User: The target is a RusA-like Holliday junction resolvase from Phyllobacteriaceae, and the binder is a nanobody.

Target sequence: MTTVRIDLPFPPSVHGLYRGGRWRGDISPEYKAWRDHAGLMLNRQSAPSFDGPVRAFIRFVPPDNRKRDGDNYVKAIFDLLVSHGVIKADDRSILVSHYVEWETDGPPCTVVIQPADDDTWQPIGDAITRVMAAIPMPQRKSA

Starting design: EVQLVESGGGLVQAGGSLRLSCVASGIISSYSFLAWYRQPPGNERDWVATIYLGDTLYADSVKGRFTVSRDNAKNTLYLQMNSLEPEDTATYYCWDLYRKIWGQGTLVTVSS

Computed backbone of the complex, before any changes:
């Protein structure tokens, strides 16, 4: 069983990855700067490669108090992980789930990756199952 | 409403040294993602150096001659420029990635 923790700089928003205008290959200065430093940090942490499906946990501590949509900040992270071979892809066949949490103190971006069947998730899975069992199934007409 | 103000530019002879400062009106920390860019006359703005935590990256054209650093207590980013060449003549800008702001620039002229 291998669980990996990776610390990265706080990522740019998905809306800030590319310049407007010409071809889709033009990355923004913000994304280029982040990607270069994040890649350096990732390489220094000796992150292993996962061959199969994974689950990810991401904790953010944003650089300021501006409102942020959490869905906008994961793309750069997963693209970096794919491009450096840490995970094979970011589609649902490989990235089975990810969880995002926002905090007010701590490292700006912490990523935890583990095999999709890692037993570290067992207590969380048990709690989710208990909650689901306590909530009535959506009503089905017929049958 | 955070502003960045560069200073320390001027005229210097080739082979000389100059230290640029960039003072932020807001708090700078180790987690601030800061950079120096420069715009030579009649050209596009070029990346010079970036600092995040204790990590620094430099453009190949300035490696070994320029050093970026910061003093978080003074909310100030520095660029120490040594062994200056006429090709280093440009307006130098500091940049805060997360705040998406630029300073107004400071002109450096390196004479032969």

How does this design sit on the target?

Expert: Numbering runs sequentially along each chain, not by an antibody scheme. Structures and binding changes alike are computed, not measured. The binder's F33, T50, Y52, L57 and W95 rest along a target helix that includes P29, E30, A33, W34, D36, H37 and M41, and its D55 forms a salt bridge with target R44. On the neighboring loops, binder F33 and Y52 reach target P9, binder Y31 meets target P108, and binder Y98 lies against target F10 and P63.

User: Binder L97, in CDR3, touches target E30. Should L97A go into the affinity-maturation round?

Expert: Yes, it is predicted to boost binding and becomes the running best. Alanine makes no steady contact, but binder Y31 gains target G106 and P107, and binder Y37 hydrogen-bonds to the target's P29 backbone. A few contacts go, including binder Y98's bond to target F10. Removing a bulky, greasy group beside a glutamate may let the binder settle better.

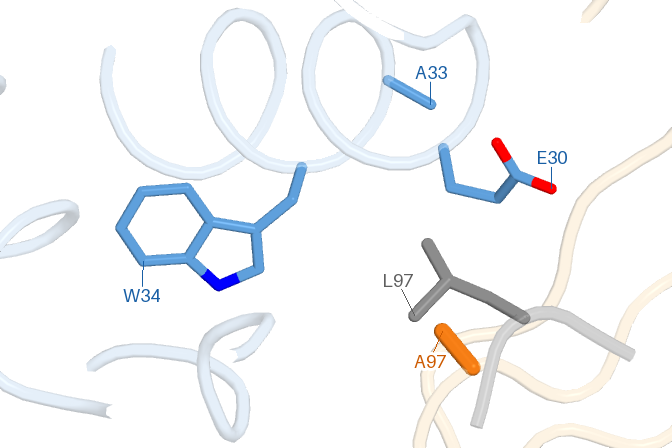
L97A with target E30, A33 and W34, showing the old side chain in gray, the new in orange and target residues in blue. The close-ups each come from a single predicted structure, whose polar contacts are dashed; the text counts only contacts that most of the models share.

User: Binder Y52, in CDR2, lies against target P9, H37 and M41. Relative to the running best, is the Y52W variant a tighter or a looser binder?

Expert: Looser, by prediction. Tryptophan keeps only M41, and binder L57 loses target H37. The double ring probably fits poorly where tyrosine sits.

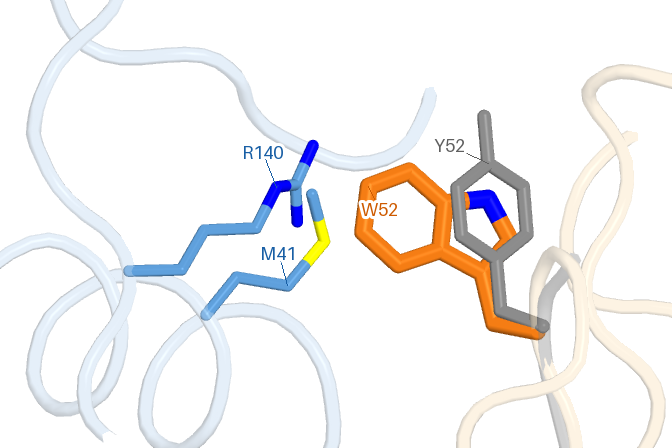
Y52W with target M41 and R140, the old binder laid onto the new pose.

User: Binder T50, in CDR2, touches target A33 and H37 and hydrogen-bonds to the histidine. Were the binder to carry T50N, how would it fare?

Expert: It is expected to do worse than the running best. Asparagine keeps the bond to H37 but loses A33. The pose shifts, with binder T56 and L57 reaching target R44 while binder F33 leaves target A33 and W34. Threonine's methyl group may supply a snug fit that asparagine cannot.

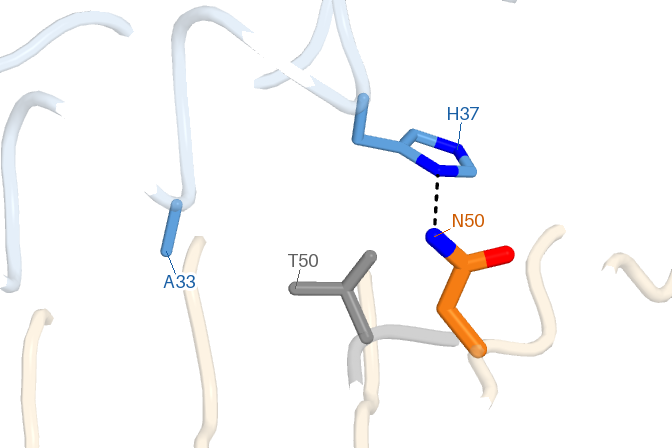
T50N with target A33 and H37.

User: Binder F33, in CDR1, rests on target P9, A33, W34 and H37. Does F33L make this binder stickier?

Expert: Yes, stickier in the predictions, so F33L/L97A is now the running best. Leucine gives up target A33 and keeps the other partners. Its compact, branched shape may nest among their rings better than a flat phenyl group.

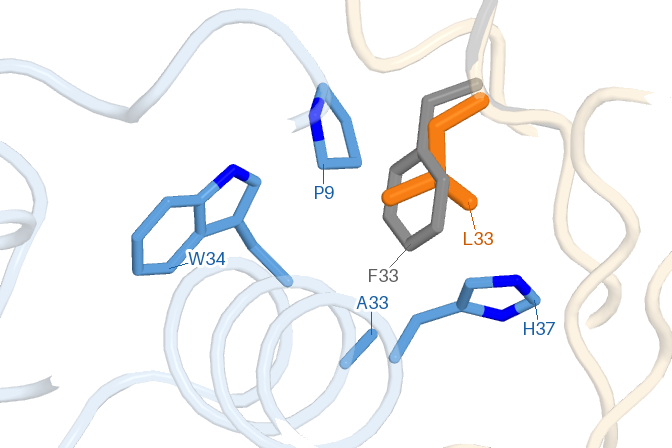
F33L with target P9, A33, W34 and H37.

User: Binder L33 now touches target P9, W34 and H37. How would L33M change engagement with the target?

Expert: It sharply weakens predicted engagement. Methionine loses P9, and binder D55 no longer packs against target R44. Greasiness alone seems insufficient, as a flexible, unbranched chain may fail to fill the space toward the proline.

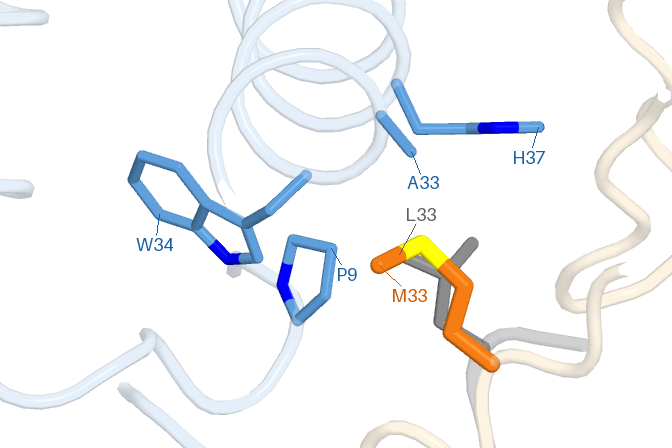
L33M with target P9, A33, W34 and H37.

User: Binder D55, in CDR2, lies against target R44 and forms a salt bridge with it. Does D55E belong in the maturation round?

Expert: It is optional, since predicted binding is about the same, and the running best keeps aspartate. Glutamate preserves the salt bridge without the packing, suggesting that either acid can reach the flexible arginine.

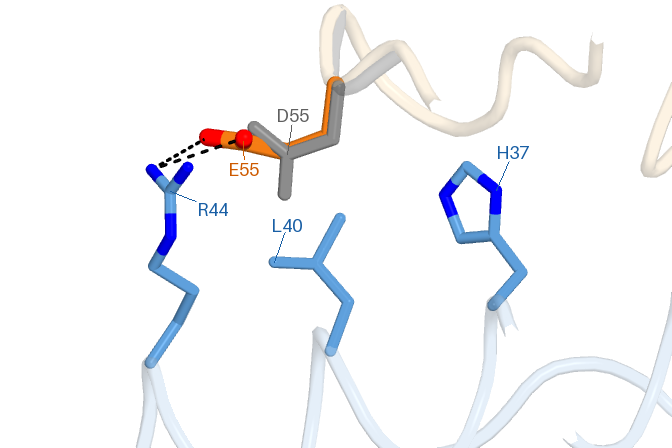
D55E with target H37, L40 and R44.

User: Binder Y31, in CDR1, covers target G106, P107 and P108. Is the Y31M variant tighter or looser?

Expert: It is predicted to be much looser. Methionine holds only P108, and the pose shifts. Binder L33 trades target P9 for A33, and binder W95 gains target P29 and A33 while binder Y37 loses P29. A broad aromatic face probably suits this glycine and proline loop better than a thin chain.

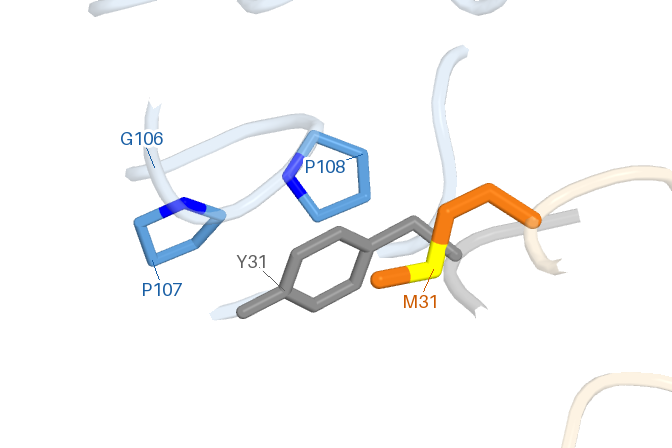
Y31M with target G106, P107 and P108.

User: Binder A97 has no steady contact with the target. How would the binder fare with A97N?

Expert: The predictions put it on par with the running best, so alanine stays. Asparagine adds a hydrogen bond to the target's F10 backbone, which may only repay the cost of shedding water from both partners.

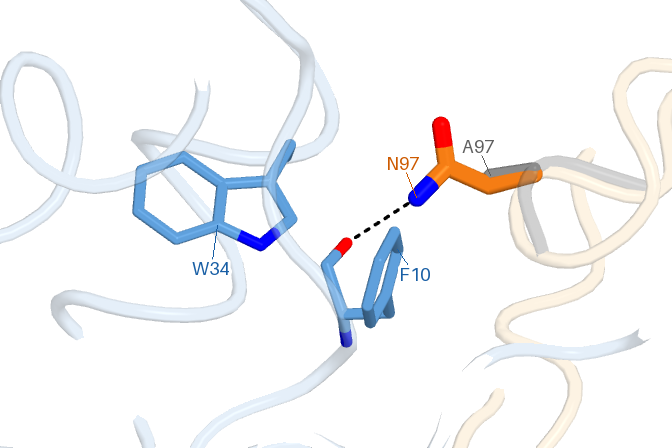
A97N with target F10 and W34.

User: Binder L57, in CDR2, touches target D36 and H37. Does L57I make the binder stickier?

Expert: No, it is modelled as less sticky. Isoleucine keeps both partners and adds target L40, and binder D55 gains contacts with target H37 and L40. However, binder Y98 loses its bond to the target's P62 backbone. Branching nearer the backbone may nudge the binder out of place, though the contacts offer no clear explanation.

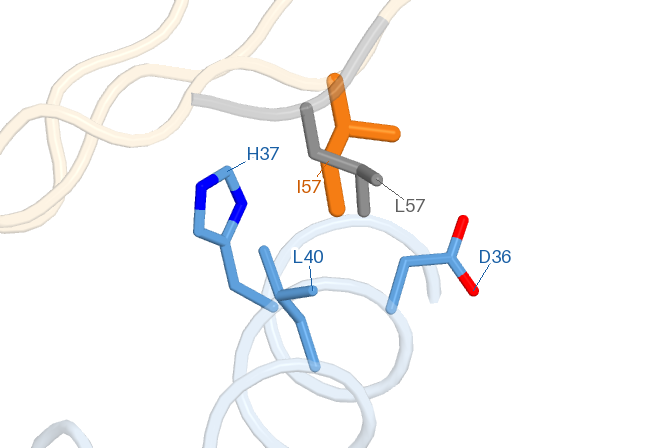
L57I with target D36, H37 and L40.

User: Binder Y52 still lies against target P9, H37 and M41. What would Y52V do to engagement?

Expert: It greatly weakens predicted engagement. No reliable binding arrangement emerges, so the new contacts are unknown. Valine has neither tyrosine's reach nor its polar tip, and either loss could contribute.

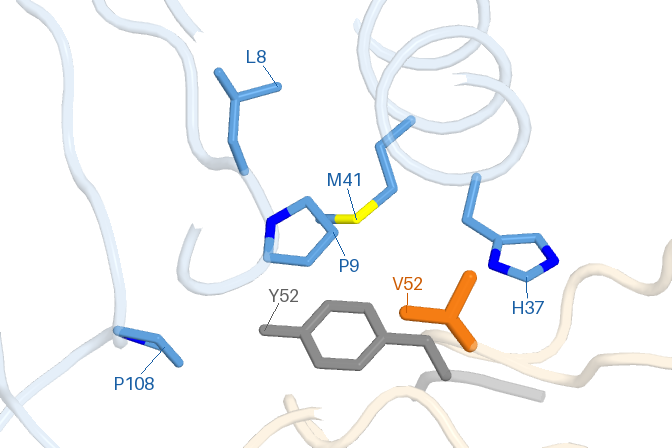
Y52V with target L8, P9, H37, M41 and P108.

User: Binder Y98, in CDR3, touches target F10, P62, P63 and P108 and hydrogen-bonds to the backbone of V61 and P62. Should Y98F go into the maturation round?

Expert: No, it is predicted to undermine binding severely. Phenylalanine touches target P9, F10 and P63 but makes neither bond. Binder Y31 loses target G106, binder L33 trades target P9 and W34 for A33, and binder W95 gains target P29 and A33. The ring probably needs a hydrogen-bonding group to anchor it to the target backbone.

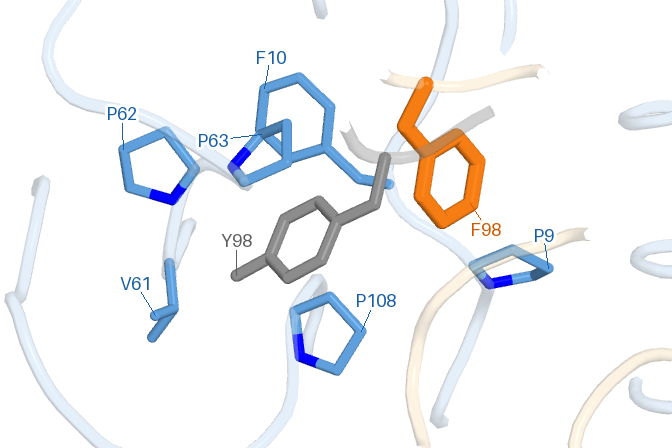
Y98F with target P9, F10, V61, P62, P63 and P108.

User: Back at binder Y52, with its contacts to target P9, H37 and M41, is the Y52F variant tighter or looser?

Expert: Far looser, according to the predictions. Phenylalanine keeps all the same partners, so the contacts do not explain the drop. The missing hydroxyl appears to matter, although no steady hydrogen bond to the target shows why.

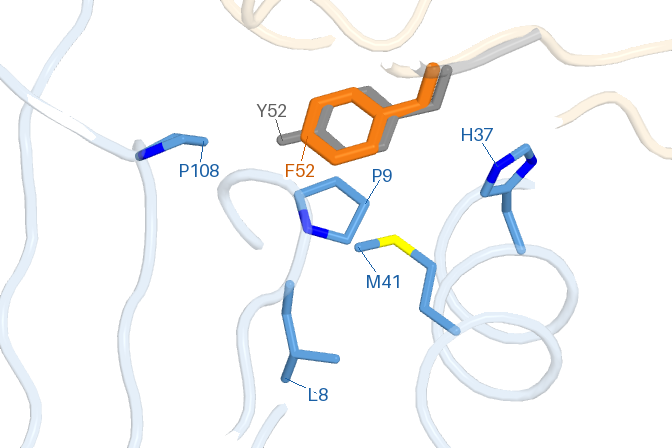
Y52F with target L8, P9, H37, M41 and P108.

User: Binder Y31 still spans target G106, P107 and P108. If the binder carried Y31R, how would it fare?

Expert: It is expected to fare much worse than the running best. Arginine hydrogen-bonds to the G106 backbone but packs only against P108. As with methionine, a flexible chain seems a poor substitute for a ring lying across the loop.

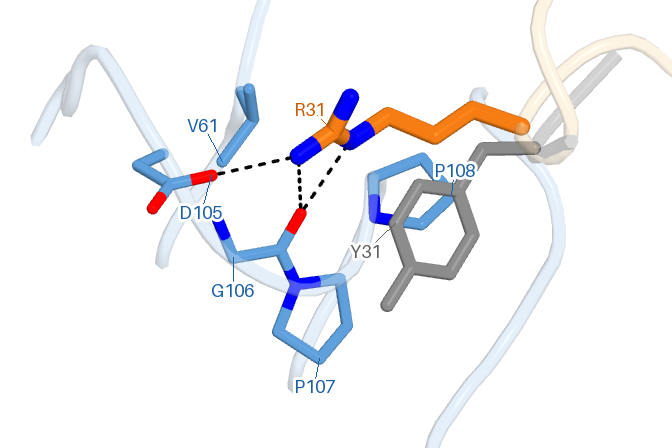
Y31R with target V61, D105, G106, P107 and P108.

User: Binder W95, in CDR3, rests against target E30. Would W95H make the binder stickier?

Expert: Yes, it is computed to be stickier and joins the running best. Histidine only grazes E30, but the binder's framework gains contacts. Its Y37 meets target E30 while losing the bond to P29, its R45 backbone bonds to target R19, and its W47 touches target K32. The smaller, more polar ring may suit the glutamate and let the framework approach.

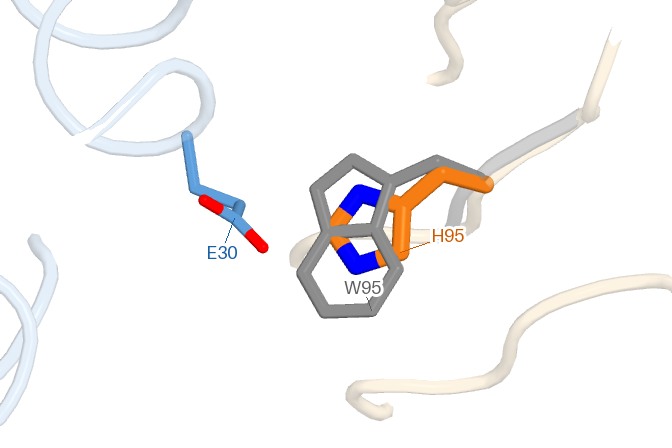
W95H with target E30.

User: Binder R99, in CDR3, just brushes target P63. How would R99Y change engagement?

Expert: It leaves predicted engagement about unchanged, and arginine stays. Tyrosine does settle against P63, but this contact may be too peripheral to matter.

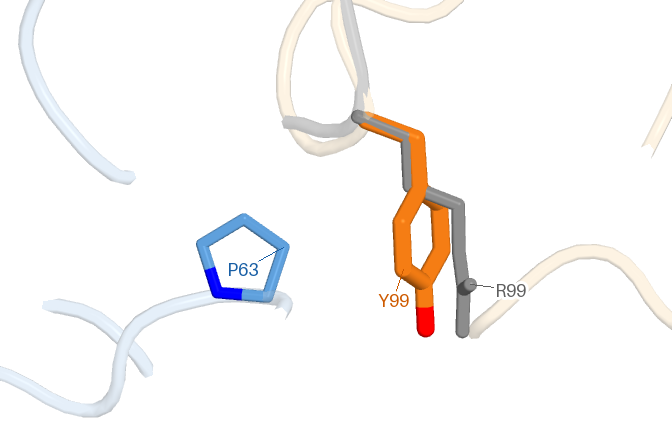
R99Y with target P63.

User: Binder Y98 still touches target F10, P62, P63 and P108, with bonds to the V61 and P62 backbone. Should Y98W go into the maturation round?

Expert: It is optional, as predicted binding hardly changes, so tyrosine stays. Tryptophan keeps those packing partners, adds V61 and retains the V61 bond, though not the one to P62. Its ring NH probably stands in for the hydroxyl, which phenylalanine cannot do.

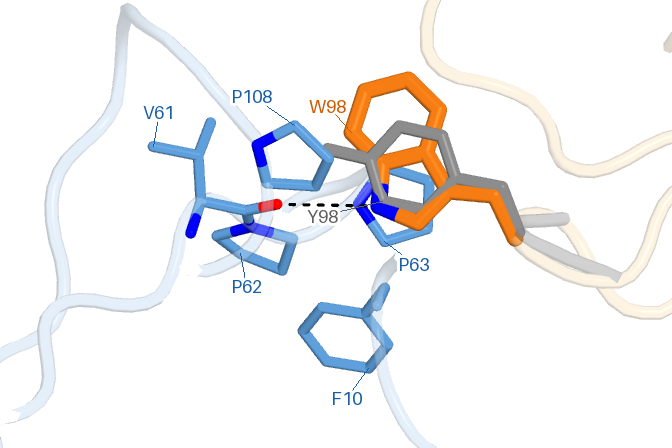
Y98W with target F10, V61, P62, P63 and P108.

User: Which design comes out best overall?

Expert: F33L/W95H/L97A, which is predicted to bind far better than the start, with a confidently modelled interface.

Final design: EVQLVESGGGLVQAGGSLRLSCVASGIISSYSLLAWYRQPPGNERDWVATIYLGDTLYADSVKGRFTVSRDNAKNTLYLQMNSLEPEDTATYYCHDAYRKIWGQGTLVTVSS

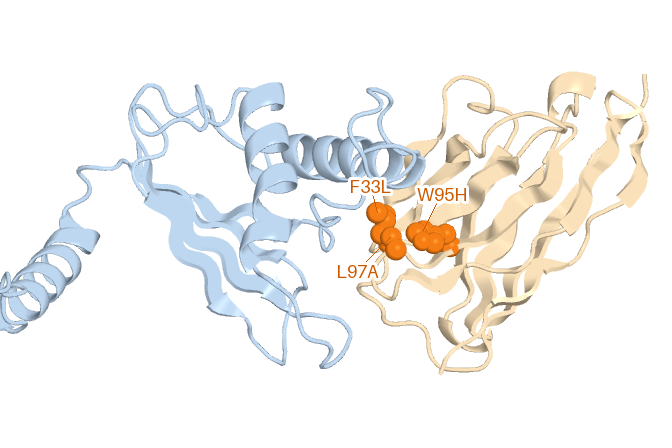
The final complex, with the target in pale blue, the binder in pale orange and the side chains that differ from the start as orange spheres.

User: What does this target want from a binder?

Expert: The predictions favor aromatic anchors on the binder: Y31 across the target's G106 to P108 loop, Y52 against target P9, H37 and M41, and a tyrosine or tryptophan at 98 that can hydrogen-bond to the target backbone at V61. Along the target helix, they favor binder leucines at 33 and 57, threonine at 50 beside target H37, and either acid at 55 facing target R44. Near target E30, they prefer less bulk, with histidine at binder 95 and alanine or asparagine at 97. The best design also brings its framework against the target, including a salt bridge from binder E44 to target R19.

They disfavor flexible chains at binder 31 and 33, phenylalanine at 52 or 98, a larger or smaller residue at 52, asparagine at 50 and isoleucine at 57. An added contact alone, as at binder 97 or 99, need not improve predicted binding.